Scientist: The target is a peptidase from Enterobacterales, with this sequence: MNRLDPTNNPTPAHELFHLYQYGYALFKQRWYLEGMAKWMETVFKPEEPVSIAMTAPVDCTAWYSQSYNGAIFWQGVVNHYSAIPVTLGPMTYSNQQPVFRKTVFSGGAMAAPLLTALSQQSTRLTQQYQRPMREWSEKQQHQPQDNETICGVVNQLLSTTP

The starting design is an 89-residue minibinder: MSEKAERAFLEFVELAALVNQKFLAVAKSLTEEGLKRLKELKKEFIERFKRIIKAAGVRISDEEEKSLEKFFDSIIKEFEKELKRRERR

The two are predicted to dock like this:
């Protein structure tokens, strides 16, 4: 059933991550929303994640039109952080194949401060543009000018140590 | 604050792994019993998600909670549809 095949349909983890993202902020720009969710999926996939080299300040403009391919960008941000790895518990499928690609994961050092900072910016944008608190309209969630806000958060993170 | 958020994210990753594990298991060996168990697990997945995000100091709207339930229900309905199709040959 192609709808349930991870390679052809959103995985349950991918969609669950969207709800996690929305807990922090209501941005729907696809390079962030879909790109970061696709990046999170790399925890479960056998391939080594593709990335780009990151040096601050980064020019995000080329990424604003991306969706799933934004995963390359977010992996680049993770790689810039010399994140302290965390051991993930062992977990296997019924055929004994591992669920996690590696038992060591460092993405939390990027994801947590990023989402926290986006939450702060979401509060600021809500006040600045008088958006409904926690109920931005679909158009407000996709505002192109907010791409620069997301990029600003990334550059702030890249210029500081975790 | 930052440590709580980081811990919450790691717990989310483990929950997402469990969700993938259980849904893939049902997809590979689709039976009425497996689907019934997945319906029971849905409640646990939702409650754990809510505890994780609350521990991070954030909250989701009622609409977002409904979206979580609708997402799981949509997948379960696809499994039910496929199981019914197989019974008809």

How does it sit on the target?

Colleague: All structures and outcomes here are computed predictions, not laboratory measurements. The binder's first helix lays Phe9, Leu10 and Phe12 against a largely hydrophobic surface that includes target Phe17, Trp39 and Phe105. Its second helix brings Phe49 and Ile53 to target Tyr20, and its third reaches target Arg3, Leu4 and Pro12. This design is our first template, and any step that ranks higher supplies the next.

Scientist: What happens to the binder with lysine in place of Phe9?

Colleague: It ranks far lower. Phe9 nestles among target Phe17, Tyr20, Trp39 and Phe105, whereas the lysine variant cannot be placed reliably. A charged side chain probably suits those aromatic surroundings poorly.

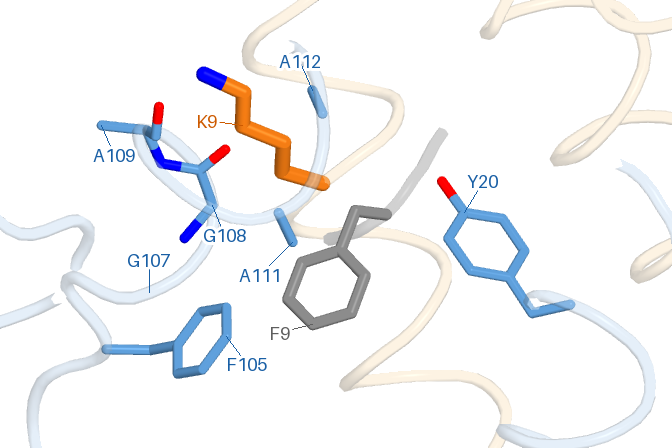
Lysine in place of Phe9 near target Tyr20 and Phe105, with the old side chain gray, the new one orange and target residues blue. The close-ups each come from a single predicted structure, whose polar contacts are dashed; the text goes by what most predictions agree on, which may be fewer bonds.

Scientist: And tyrosine in place of Phe23?

Colleague: Predicted binding is about the same, so the template stays. Phe23 rests on target Pro12, while tyrosine finds no lasting partner, suggesting that this contact matters little.

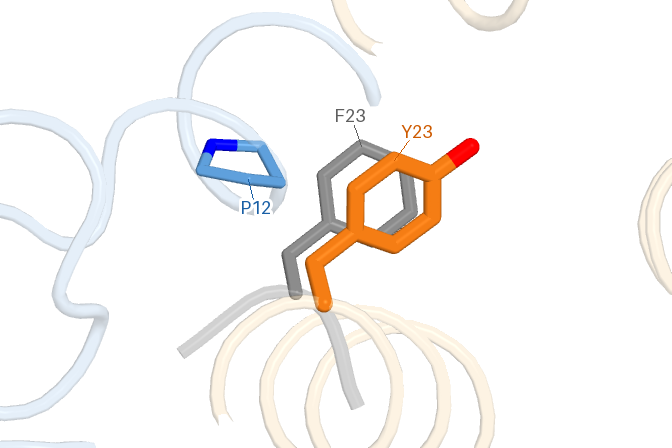
Tyrosine in place of Phe23, beside target Pro12.

Scientist: What about leucine in place of Phe49, with lysine in place of Arg59?

Colleague: The modelled interface deteriorates sharply. Phe49 covers target Leu16, Leu19 and Tyr20, but the smaller leucine only grazes the two leucines. Binder Lys59 gains a backbone hydrogen bond to target Arg134. Lost packing is a likely cause, though the replacements are not separated.

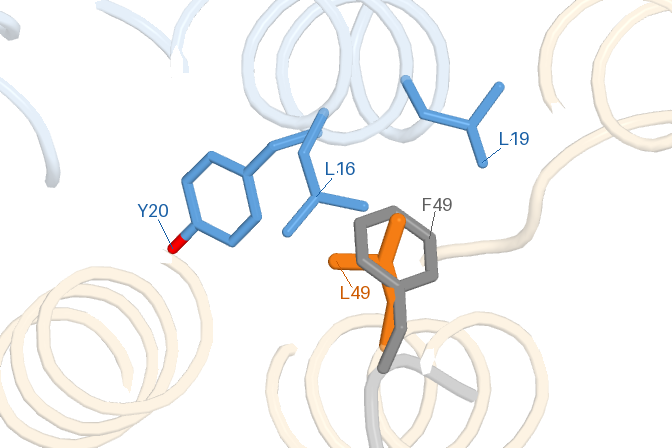
Leucine in place of Phe49, with target Leu16, Leu19 and Tyr20.

Scientist: Tyrosine in place of Ala5, and phenylalanine in place of Val19?

Colleague: That is a much poorer predicted binder. Both larger residues make closer contact, Tyr5 with target Ala112 and Thr116, and Phe19 with target Pro12 and Leu16. However, binder Ala17, Phe23 and Leu24 lose packing, so the added bulk may disturb how the helix lies.

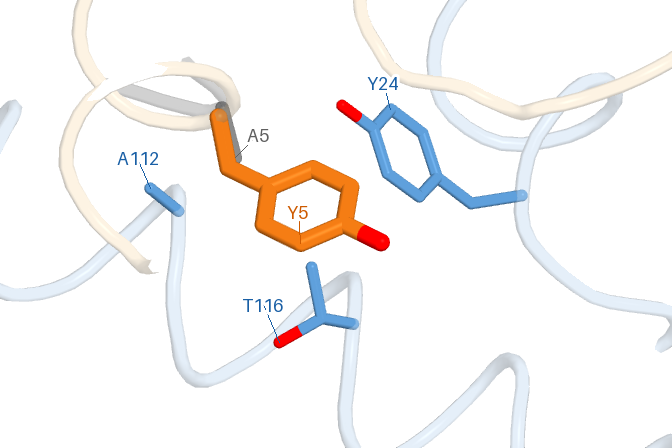
Tyrosine in place of Ala5, near target Tyr24, Ala112 and Thr116.

Scientist: How about serine in place of Ile53, plus tryptophan in place of Phe72?

Colleague: The pair underperforms badly in silico. Ile53 leans on target Tyr20 and Phe72 brushes target Leu16, but the variant has no dependable bound arrangement. Either lost hydrophobic contact or crowding by tryptophan could be responsible.

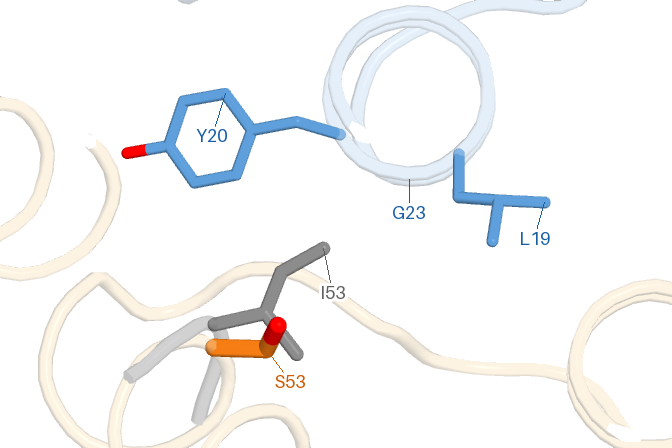
Serine in place of Ile53, near target Leu19, Tyr20 and Gly23.

Scientist: Leucine in place of Gln21, with valine in place of Ile75?

Colleague: This step ranks higher and becomes the template. Gln21 touches target Met91 and hydrogen-bonds to the backbone of Thr92. Leucine gives up that bond but meets target Met91, Tyr93 and Val99, a patch that plausibly prefers a nonpolar partner. Binder position 75 also switches from target Pro12 to Arg3, so neither replacement earns sole credit.

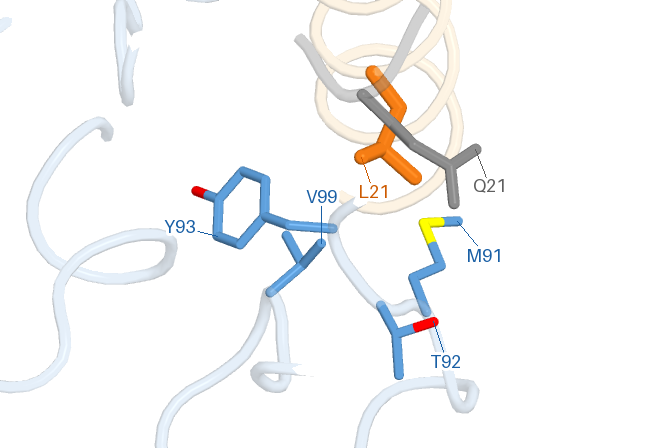
Leucine in place of Gln21, with target Met91, Thr92, Tyr93 and Val99.

Scientist: What does tyrosine in place of Leu10 do?

Colleague: The modelled interface improves, and Tyr10 is carried forward. It keeps leucine's contacts with target Val86 and Phe105, adds Leu88 and Gly108, and hydrogen-bonds to the target backbone from Phe105 through Gly108. A ring tipped with a hydroxyl seems well matched to a hydrophobic site edged by polar backbone groups.

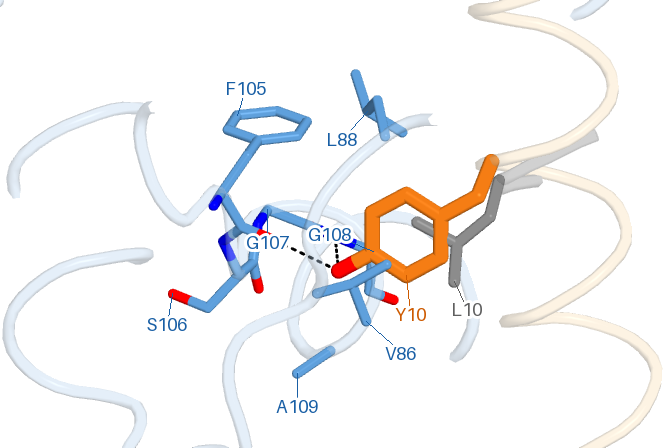
Tyrosine in place of Leu10, among target Val86, Leu88, Phe105 and Gly108.

Scientist: And serine in place of Ala17, with isoleucine in place of Ala27?

Colleague: They are predicted to weaken binding greatly. Ala17 contacts target Phe44, Met91 and Phe100; serine keeps Phe44 and exchanges the others for Val99. Binder position 27 touches target Leu4 either way. A hydroxyl among nonpolar groups may be costly, although isoleucine could contribute too.

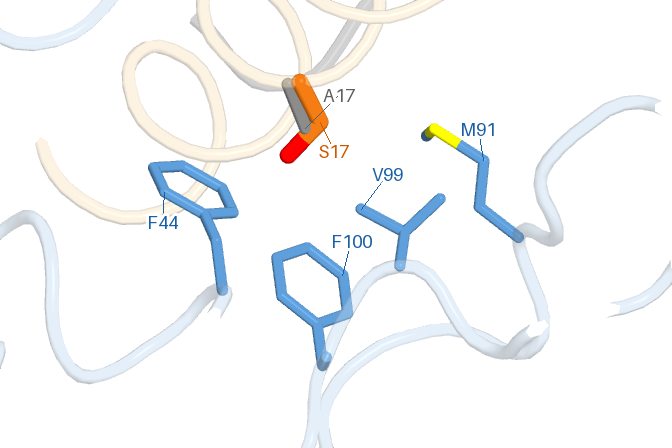
Serine in place of Ala17, with target Phe44, Met91, Val99 and Phe100.

Scientist: Isoleucine in place of Val58, and aspartate in place of Glu78?

Colleague: That design ranks far lower. Position 58 still meets target Gly23 and Tyr24. The shorter aspartate preserves the salt bridge to target Arg3 but loses Leu4. Such modest differences do not fully explain the drop.

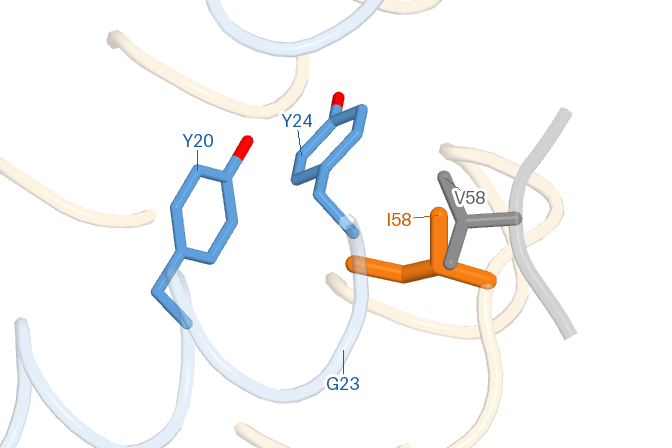
Isoleucine in place of Val58, near target Tyr20, Gly23 and Tyr24.

Scientist: What about asparagine in place of Glu6, plus methionine in place of Ala8?

Colleague: The result is a far poorer predicted binder. Glu6 lies against target Gly108 and Ala109, and asparagine retains only Gly108. Methionine, like alanine, hardly reaches target Tyr20. Binder Phe49 also loses target Leu16, but the cause remains unclear.

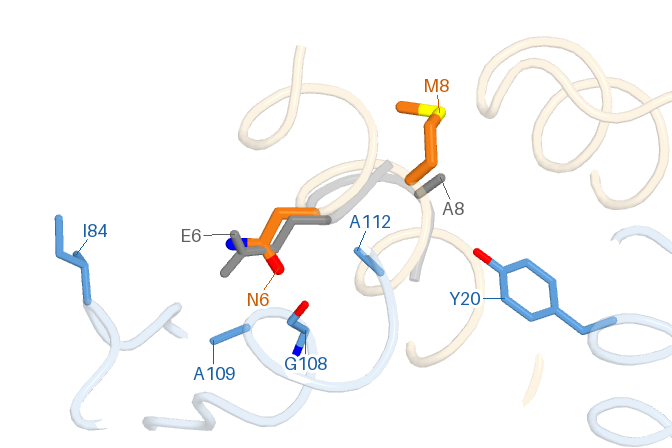
Asparagine in place of Glu6 and methionine in place of Ala8, with target Tyr20, Gly108 and Ala109.

Scientist: Leucine in place of Tyr10, together with tyrosine in place of Lys28?

Colleague: The ranking is essentially unchanged, so the template keeps Tyr10 and Lys28. Leucine forfeits the hydrogen bonds to the target backbone, while Tyr28 settles against target Leu4, Asp5 and Pro6, where lysine makes little contact. That gain may offset the loss.

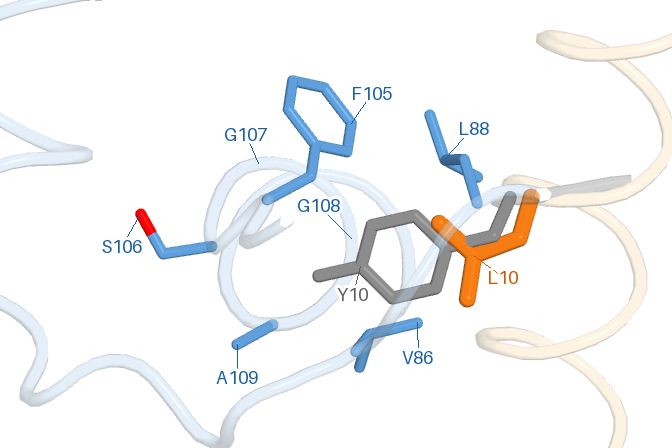
Leucine in place of Tyr10, among target Val86, Leu88, Phe105 and Gly108.

Scientist: How does histidine in place of Phe12 fare?

Colleague: The modelled interface deteriorates severely. Phe12 sits against target Leu16, Phe17 and Tyr20. With histidine the binder shifts, and this residue meets target Pro6, Pro12 and Phe44 instead. The larger, less polar ring apparently helps hold the helix in position.

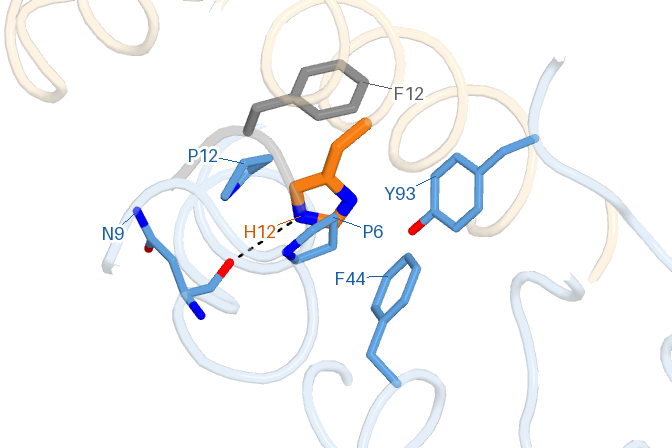
Histidine in place of Phe12 near target Pro6, Pro12 and Phe44, with the old binder overlaid on the new pose.

Scientist: Leucine in place of Ala5, with histidine in place of Phe79?

Colleague: This step underperforms in silico. Leucine firms up a faint contact with target Thr116, but histidine loses the hold Phe79 has on target Leu4. Either could matter, and both designs that enlarge Ala5 rank lower.

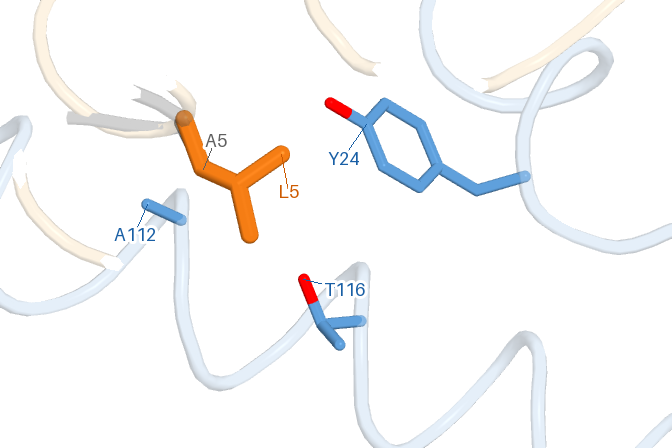
Leucine in place of Ala5, near target Tyr24, Ala112 and Thr116.

Scientist: And threonine in place of Asn20, with glutamine in place of Leu21?

Colleague: The combination is predicted to weaken binding. Asn20 hydrogen-bonds to the backbone of target Asn9 and Ala13, whereas threonine, lacking the amide, touches target Pro6 and Tyr93 instead. Gln21 regains its bond to target Thr92 but surrenders leucine's hydrophobic contacts. Both losses plausibly count.

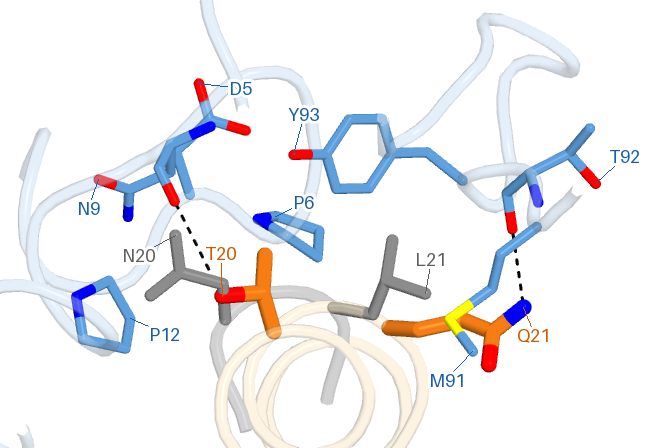
Threonine in place of Asn20 and glutamine in place of Leu21, with target Pro6, Asn9, Thr92 and Tyr93.

Scientist: Valine in place of Ala17, and asparagine in place of Leu24?

Colleague: That is a better predicted binder, and both replacements enter the template. Valine keeps target Phe44 and Met91 and trades Phe100 for Val43. Asn24 exchanges leucine's packing against target Pro6 and Tyr93 for a hydrogen bond to the backbone of target Asn9. Fuller nonpolar packing, the new bond or both may explain the gain.

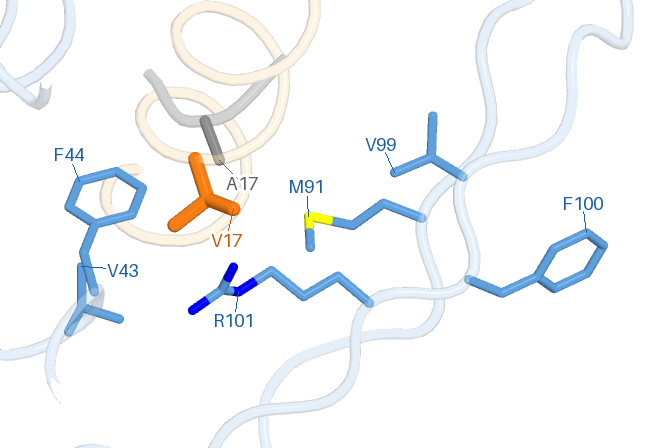
Valine in place of Ala17, with target Val43, Phe44, Met91 and Phe100.

Scientist: What about tyrosine in place of Phe9, with glutamine in place of Leu18?

Colleague: It ranks much lower. Tyr9 stays against target Phe17 and Trp39 but loses Phe105. Leu18 spans target Met91, Tyr93 and Val99, while glutamine retains only Met91. Each brings polarity into hydrophobic surroundings, so either may be at fault.

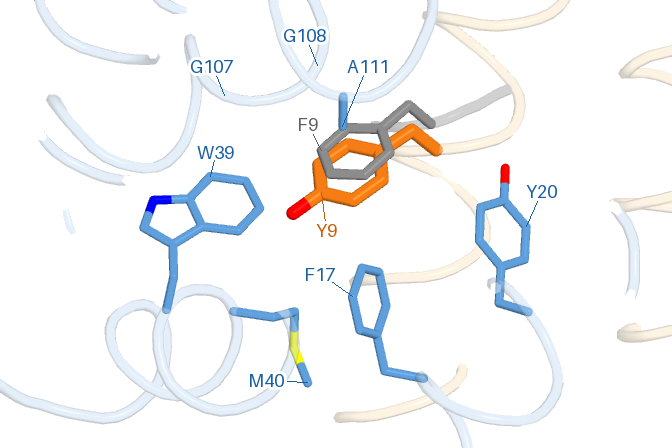
Tyrosine in place of Phe9, near target Phe17, Tyr20 and Trp39.

Scientist: Which design is best overall?

Colleague: The one carrying Tyr10, Val17, Leu21, Asn24 and Val75. It ranks far higher than the start, and its interface is predicted with confidence: MSEKAERAFYEFVELAVLVNLKFNAVAKSLTEEGLKRLKELKKEFIERFKRIIKAAGVRISDEEEKSLEKFFDSVIKEFEKELKRRERR

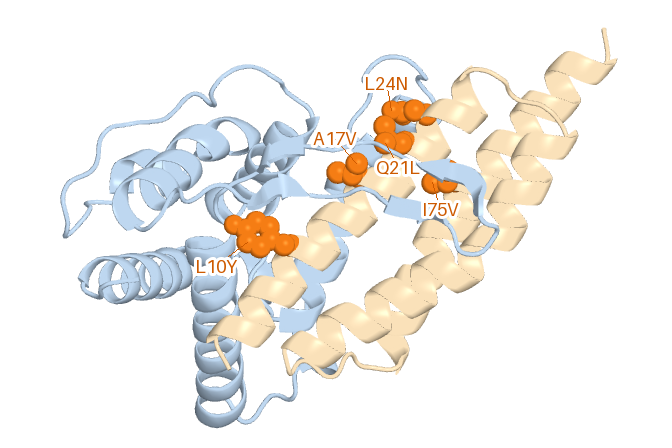
The final complex, with the target pale blue, the binder pale orange and side chains that differ from the start as orange spheres.

Scientist: So what does this target want from a binder?

Colleague: The predictions favor a hydrophobic face on the first helix, with polar groups placed to reach the target backbone. The clearest evidence, from single replacements, supports phenylalanine at binder positions 9 and 12, around target Phe17, and tyrosine at position 10, where it both packs and hydrogen-bonds.

Paired replacements give less certain support to nonpolar Val17, Leu18 and Leu21, and to the amides of Asn20 and Asn24 beside target Asn9. On the binder's other helices, they favor keeping Phe49 and Ile53 against target Tyr20, and Phe79 against target Leu4. Binder position 23 tolerates tyrosine.

The predictions argue against charge or added polarity at binder positions 9 and 12. More tentatively, they disfavor polar residues at 17, 18 and 53, a smaller side chain at 49, and extra bulk at 5 and 19, even when it creates new contacts.